The target is methylated-DNA--protein-cysteine methyltransferase from Actinomycetota.

Target sequence: MLFTSKFSSPIGSIRFVSTADNLKQVILPTQSLSARLSHDLESKEIPLLLQCAEQLEDYFLGKRKVFSLPLEPEGTPFQVKAWMALCSINYGETVTYGQQAKAVGVPNGARPVGSANALNPLPIILPCHRVIGSDGKLRGYAGGTDQLHIKEFLINHERANF

Starting minibinder sequence: SESEEEGEADDEDLTEEERRERDKRHIEQAIELAKKNKIQDENLLLNFLKKEFKKYPDLKKEHKDFLEDLEKRVQ

Predicted structure:
Amino acid sequence: MLFTSKFSSPIGSIRFVSTADNLKQVILPTQSLSARLSHDLESKEIPLLLQCAEQLEDYFLGKRKVFSLPLEPEGTPFQVKAWMALCSINYGETVTYGQQAKAVGVPNGARPVGSANALNPLPIILPCHRVIGSDGKLRGYAGGTDQLHIKEFLINHERANF
Amino acid sequence: SESEEEGEADDEDLTEEERRERDKRHIEQAIELAKKNKIQDENLLLNFLKKEFKKYPDLKKEHKDFLEDLEKRVQ
Repeated sequence: MLFTSKFSSPIGSIRFVSTADNLKQVILPTQSLSARLSHDLESKEIPLLLQCAEQLEDYFLGKRKVFSLPLEPEGTPFQVKAWMALCSINYGETVTYGQQAKAVGVPNGARPVGSANALNPLPIILPCHRVIGSDGKLRGYAGGTDQLHIKEFLINHERANF
Repeated sequence: SESEEEGEADDEDLTEEERRERDKRHIEQAIELAKKNKIQDENLLLNFLKKEFKKYPDLKKEHKDFLEDLEKRVQ
């Protein structure tokens, strides 16, 4: 059984998808809900989803810099490894794709790490917005260049509250 | 360039044993990443390992002490 709720934020409406015990997806305003997830999905403010909303509200207010939520994103072992490296990047800081690749033991793997970040099912909470090109350019966010304004907002938000 | 990319090959191009060895490598690297760095949300690693160790029970045995220690920390 999957549960969903919406959260109103400065970047627009964000949707959460969870089991009773683990957060599975955060869906940005410009993203679509996966059709695979829609068949057992109940719109309900279960305790976990209320906790997610509270923590994201505090994040956007500048009061929260670290999330404490049970996460179970779906991915290959390589993808999960890449996403775990995101959890080591401190609030208000950025690293390059090459630095992330080195951290996961694949020093020439900046491109496959970037591909894994594009498929991150838990943006903001798994902070792929903190990864930039070695030239300082943002490159992409959430699978496209159409979401770069969200990435820029998040980077600037964190820097302003650092 | 036209060289193969290091890191991730499609499952359909791999034998069962090749997929297992690739997955084993990434699982072990994830464990080493957690040992070297402060992971802000260790329940992510725990949930991932529980799923993967169902697929690869021999890896669970190899990492038993680490897994038990992680379970205590996530409680």

All structures and effects on binding here are computed predictions, not measurements.

## Step 1: H26Y and N47T

With the starting design as the reference, what do H26Y in binder helix 2 and N47T in helix 3 do?

Prediction: The variant is expected to be a far weaker binder, with no reliable placement on the target. In the reference, H26 rests against target P77, F78 and K81 and hydrogen-bonds to K81, while N47 hydrogen-bonds to target N22 and the L71 backbone. A larger ring or a shorter, branched side chain could upset these bonds.

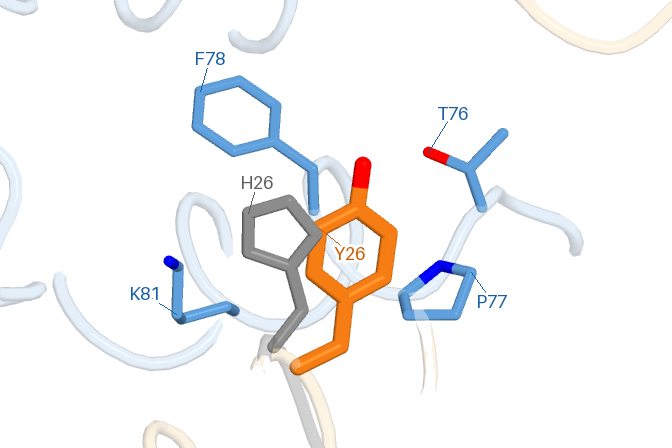
H26Y overlaid on the reference pose near target P77, F78 and K81, with the old side chain gray, the new one orange and target residues blue. Each close-up shows one of several predicted models, with close polar atoms joined by dashes; the text goes by what most predictions agree on, which may be fewer bonds.

## Step 2: Q29Y and L44Y

How does the binder fare with Q29Y in helix 2 and L44Y in helix 3?

Prediction: Computed affinity falls sharply, and the binder's position becomes uncertain. Its original Q29 hydrogen-bonds to target K81, and L44 sits against target L71, P73 and M84. That nonpolar patch may not accommodate tyrosine's ring and hydroxyl, though either swap could be responsible.

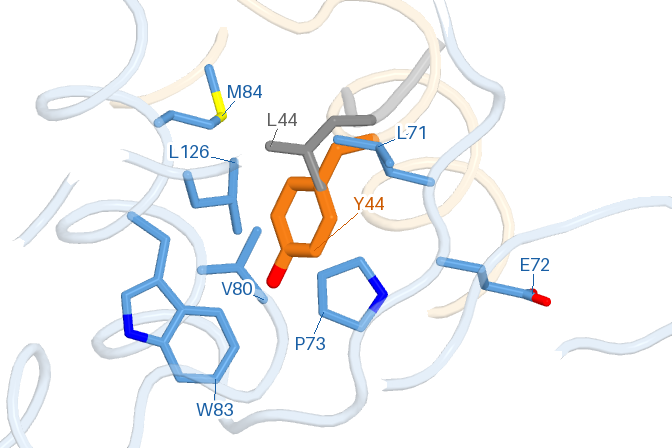
L44Y overlaid on the reference pose, among target L71, P73, M84 and L126.

## Step 3: N47L and F48I

What follows from the neighboring helix 3 swaps N47L and F48I?

Prediction: Modelled binding is much weaker, and no dependable complex emerges. Leucine cannot make the side-chain hydrogen bonds of binder N47, and isoleucine lacks the broad ring that F48 lays against target P77 and V80. Either loss might matter.

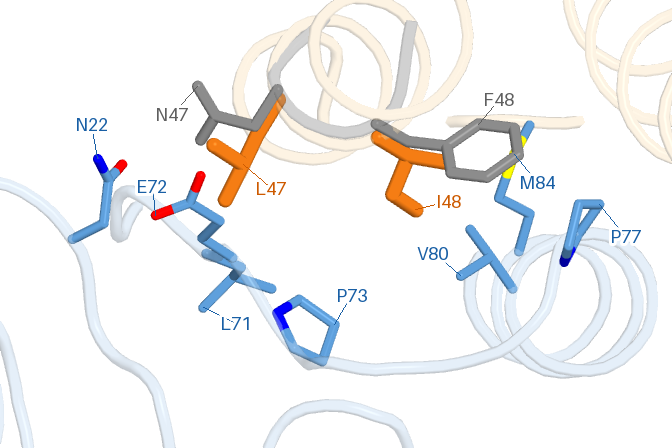
N47L and F48I overlaid on the reference pose, near target N22, L71, P77 and V80.

## Step 4: Q29Y and Q40K

What if Q29Y is paired with Q40K, in the loop between binder helices 2 and 3?

Prediction: This pair comes out far behind in the prediction, without a trustworthy binding position. Binder Q40 only grazes target V66, F67 and C87, so it has little contact to lose. Suspicion falls on replacing Q29, a polar partner for target K81, but the added charge could also contribute.

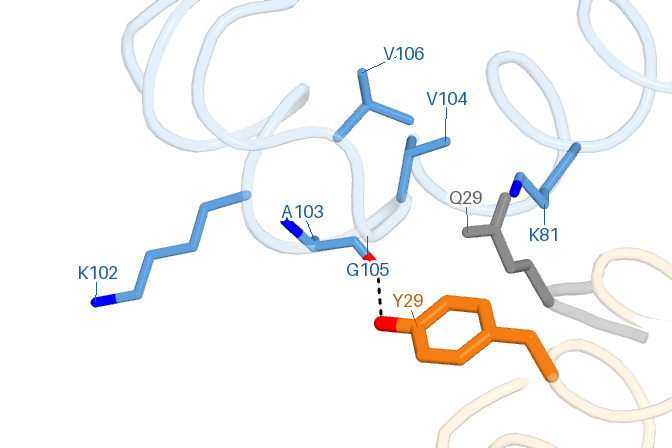
Q29Y with target K81, A103 and V104.

## Step 5: E5D and Q29W

Do E5D in helix 1 and Q29W in helix 2 help or hurt?

Prediction: They are expected to hurt badly, leaving the bound arrangement unclear. Binder E5 has no lasting contact with the target, so the bulky tryptophan near target K81 is the likelier cause. This agrees with both Q29Y variants, although none tests an aromatic ring there alone.

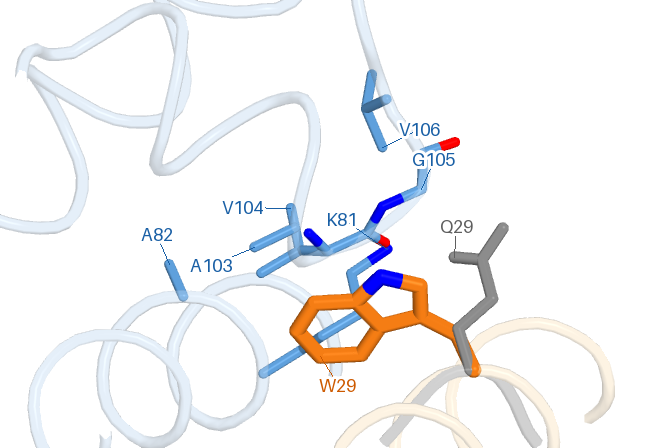
Q29W overlaid on the reference pose, near target K81, A82 and V104.

## Step 6: D23M and N47Y

How do D23M in helix 2 and N47Y in helix 3 compare with the reference?

Prediction: The variant comes out behind in the prediction. Binder M23 still meets target P77, but Y47 lies against target L71, E72 and P73 without asparagine's hydrogen bonds. The binder shifts, gaining bonds from Q40 to target C87 and N90 while losing the one from N43 to the target L71 backbone. The gains apparently do not cover the losses.

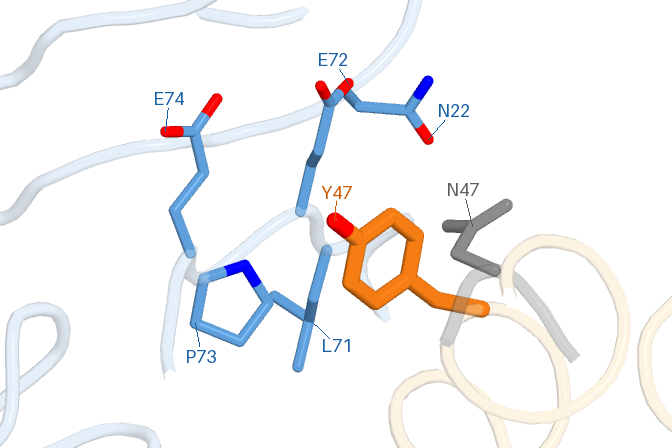
N47Y beside target N22, L71, E72 and P73.

## Step 7: E5G and F48Y

What is the effect of E5G in helix 1 together with F48Y in helix 3?

Prediction: Expected affinity falls steeply, and the binder cannot be placed with confidence. Tyrosine adds a hydroxyl to the ring that meets target P77 and V80, where it may lack a polar partner. Glycine could also loosen binder helix 1.

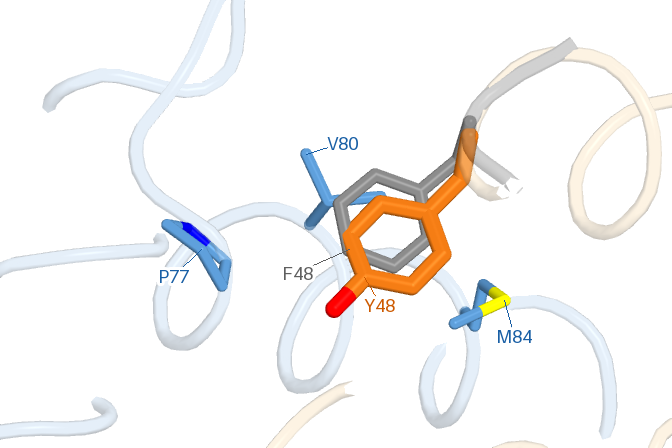
F48Y with target P77, V80 and M84.

## Step 8: L33R and E52R

What happens with two arginine swaps, L33R in helix 2 and E52R in helix 3?

Prediction: A much weaker binder is expected, with no clear docking arrangement. In the reference, L33 touches target M84 and E52 touches target P77. Arginine may suit these nonpolar partners poorly, and could be repelled by nearby target K81.

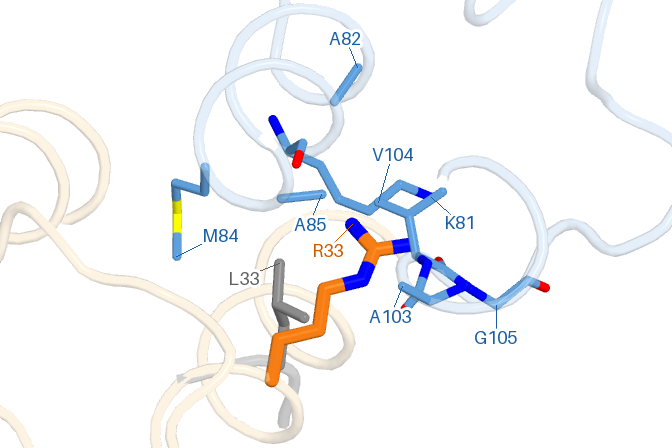
L33R overlaid on the reference pose, near target K81, M84 and A85.

## Step 9: S3E and D41Q

How does the binder fare with S3E in helix 1 and D41Q in the loop before helix 3?

Prediction: Computed affinity rises sharply, and both swaps enter the new reference. Where D41 only brushes target L71, Q41 hydrogen-bonds to the target F67 backbone and nestles against L71 and C87. Binder I27 and L44 also gain contacts with target P77 and L126, respectively. Binder position 3 makes no steady contact either way, so glutamine's longer reach and donor amide are the likelier explanation, though untested alone.

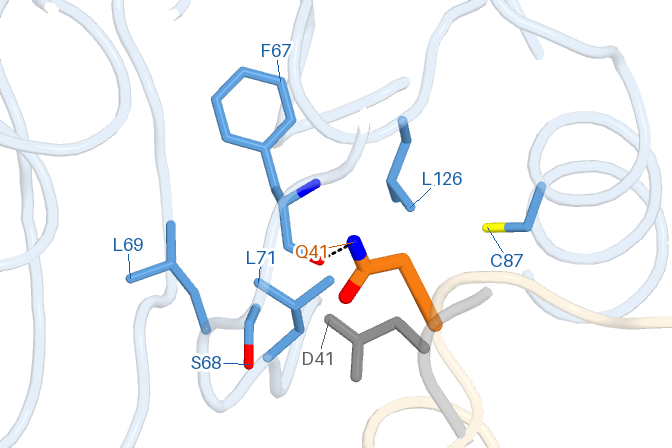
D41Q with target F67, L71 and C87.

## Step 10: A34L and N43D

What do A34L in helix 2 and N43D in helix 3 do to this reference?

Prediction: They are expected to hurt greatly, and the complex becomes uncertain. Binder N43 hydrogen-bonds to the target backbone at L69 and L71, and aspartate's side chain cannot act as a donor there. Binder A34 just reaches target M84, where leucine might cause crowding.

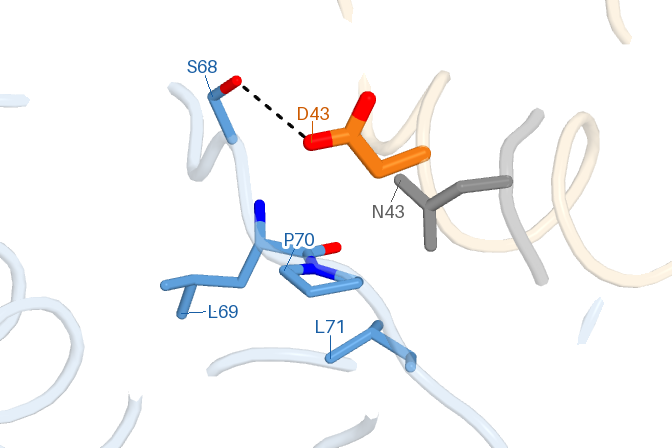
N43D beside target L69, P70 and L71.

## Step 11: D23F and E52Y

What comes of the aromatic swaps D23F in helix 2 and E52Y in helix 3?

Prediction: Modelled binding is far weaker. Binder Y52 settles against target P77, but F23 and I27 lose touch with that proline. Binder H26 also parts from target F78, and N43 loses its bond to the target L69 backbone. Extra bulk around the proline may disturb the wider fit.

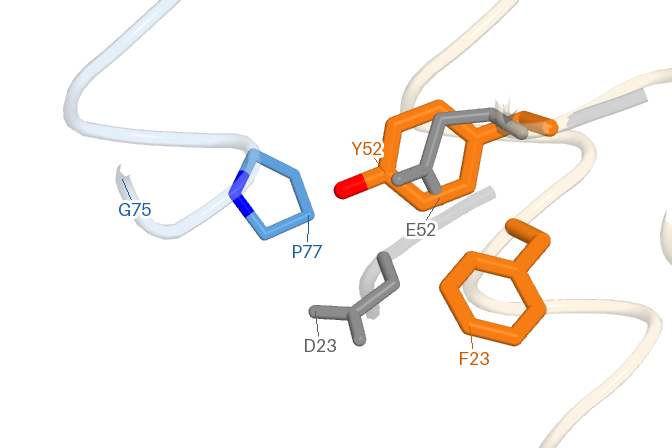
D23F and E52Y with target G75 and P77.

## Step 12: Q40T and N43S

Do Q40T in the loop and N43S in helix 3 help or hurt?

Prediction: The pair is expected to help, and the variant becomes the reference. Binder T40 keeps the contact with target V66 and adds hydrogen bonding to the C87 backbone, partly through its own backbone. Binder S43 preserves the bonds to target L69 and L71 and also touches P70. Small hydroxyl side chains seem to suit this exposed backbone, though their separate contributions are unknown.

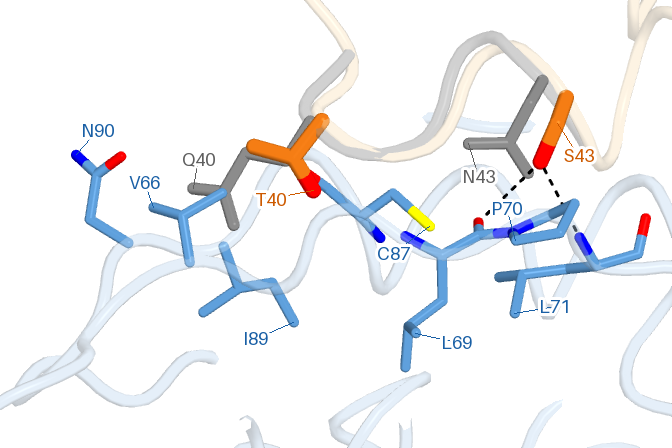
Q40T and N43S with target V66, L69, P70, L71 and C87.

## Step 13: I27M and A30I

What if helix 2 takes both I27M and A30I?

Prediction: The design comes out far behind in the prediction. Binder M27 retains target P77, and I30 adds that proline to alanine's contacts with target K81 and M84. However, binder L33 leaves target A85, and T40 loses target V66 and its backbone-to-backbone bond with C87. The larger residue at position 30 may wedge the surfaces apart.

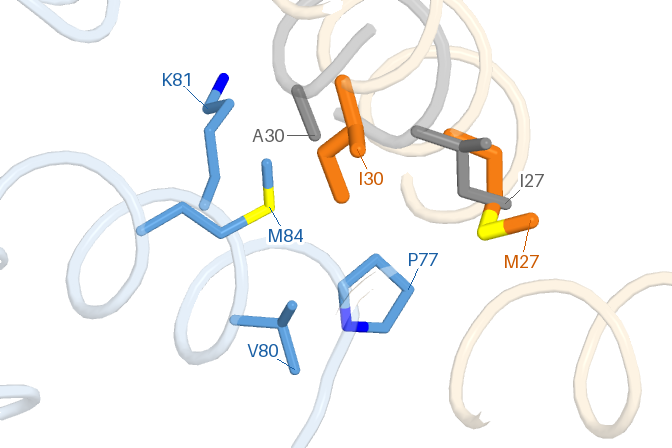
I27M and A30I near target P77, V80, K81 and M84.

## Step 14: H26N and T40N

How do H26N in helix 2 and T40N in the loop compare with the reference?

Prediction: Expected affinity is essentially unchanged, and neither swap is kept. Binder N26 still touches target P77 and F78 and hydrogen-bonds to K81. Binder N40 keeps target V66 and a bond to the C87 backbone, although the backbone-to-backbone bond goes. Asparagine appears to cover most of both roles.

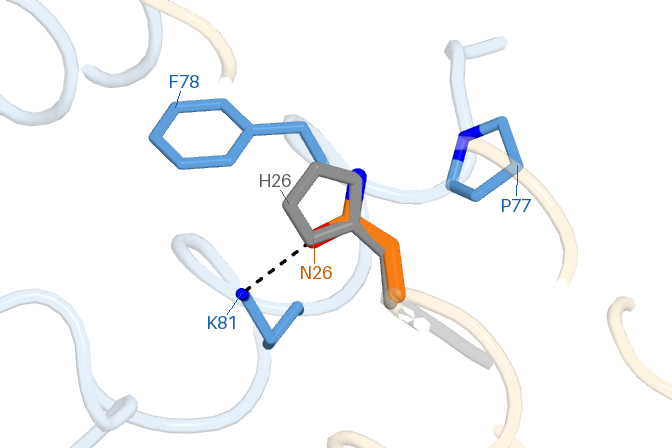
H26N with target P77, F78 and K81.

## Step 15: K38A and E52K

What follows from K38A in the loop and E52K in helix 3?

Prediction: Computed binding is much weaker. Binder K38 only skims target C87 and S88, A38 makes no steady contact, and position 52 stays at the fringe of target P77. These small changes do not explain the result. Elsewhere, binder D23 loses target P77 and H26 loses its packing against F78 and K81, perhaps an indirect effect of the altered charges.

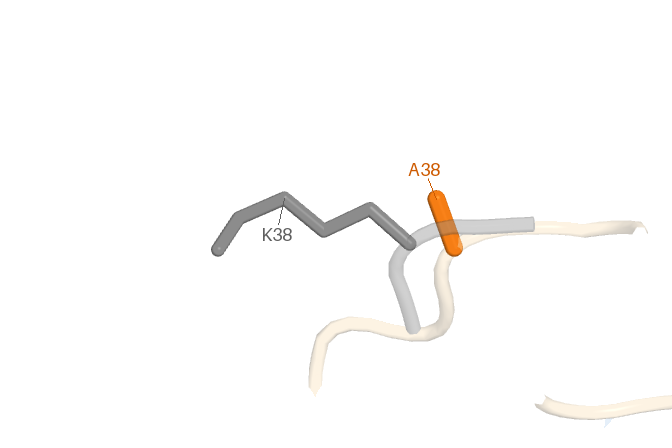
K38A, with no target residue close enough to be drawn.

## Step 16: D23L and N47H

What is the effect of D23L in helix 2 with N47H in helix 3?

Prediction: This variant is expected to be a far weaker binder. Its L23 still meets target P77, and H47 keeps a hydrogen bond to target N22 but loses the one to the L71 backbone. Binder I27 also leaves target P77, and T40 no longer bonds to C87. Histidine may fit asparagine's bridging role poorly.

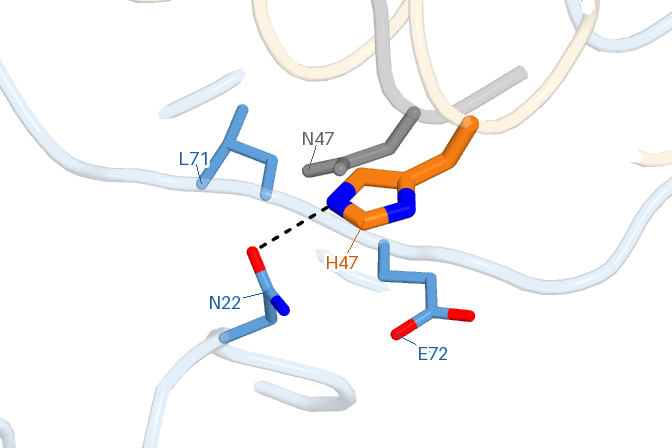
N47H beside target N22, L71 and E72.

## What the predictions favor

The best design is the one from step 12. It carries S3E, Q40T, D41Q and N43S, and comes out far ahead of the start in the prediction.

Final sequence: SEEEEEGEADDEDLTEEERRERDKRHIEQAIELAKKNKITQESLLLNFLKKEFKKYPDLKKEHKDFLEDLEKRVQ

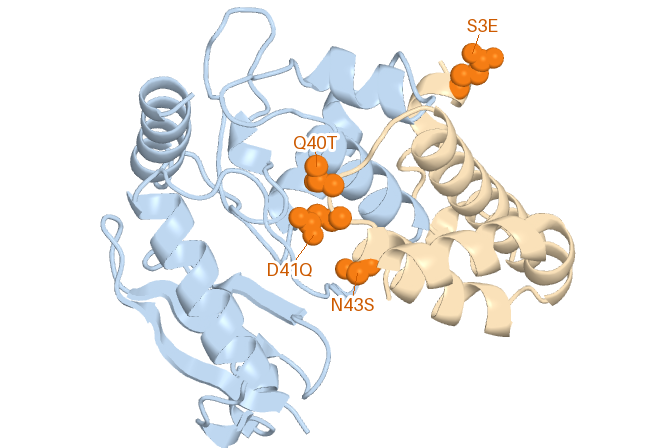
The final complex, with the target pale blue, the binder pale orange and side chains that differ from the start as orange spheres.

The predictions favor neutral polar side chains that hydrogen-bond to exposed target backbone. Binder T40 pairs with target C87, Q41 with F67, S43 with L69 and L71, and N47 with L71 as well as N22.

Beside these bonds, they favor a closely fitted nonpolar core, with small A30, leucines 33, 44 and 45, and F48 on the binder covering target P73, P77, V80 and M84. Around it, binder H26 and Q29 hydrogen-bond to target K81, and binder K51 forms salt bridges with target E72 and E74. Asparagine appears tolerated at binder positions 26 and 40.

Because the swaps come in pairs, warnings about single binder positions are inferences. The predictions disfavor large aromatics at 26, 29 and 44, added bulk at 30 and 34, charge at 33 and 43, and the tested replacements for D23, N47, F48 and E52.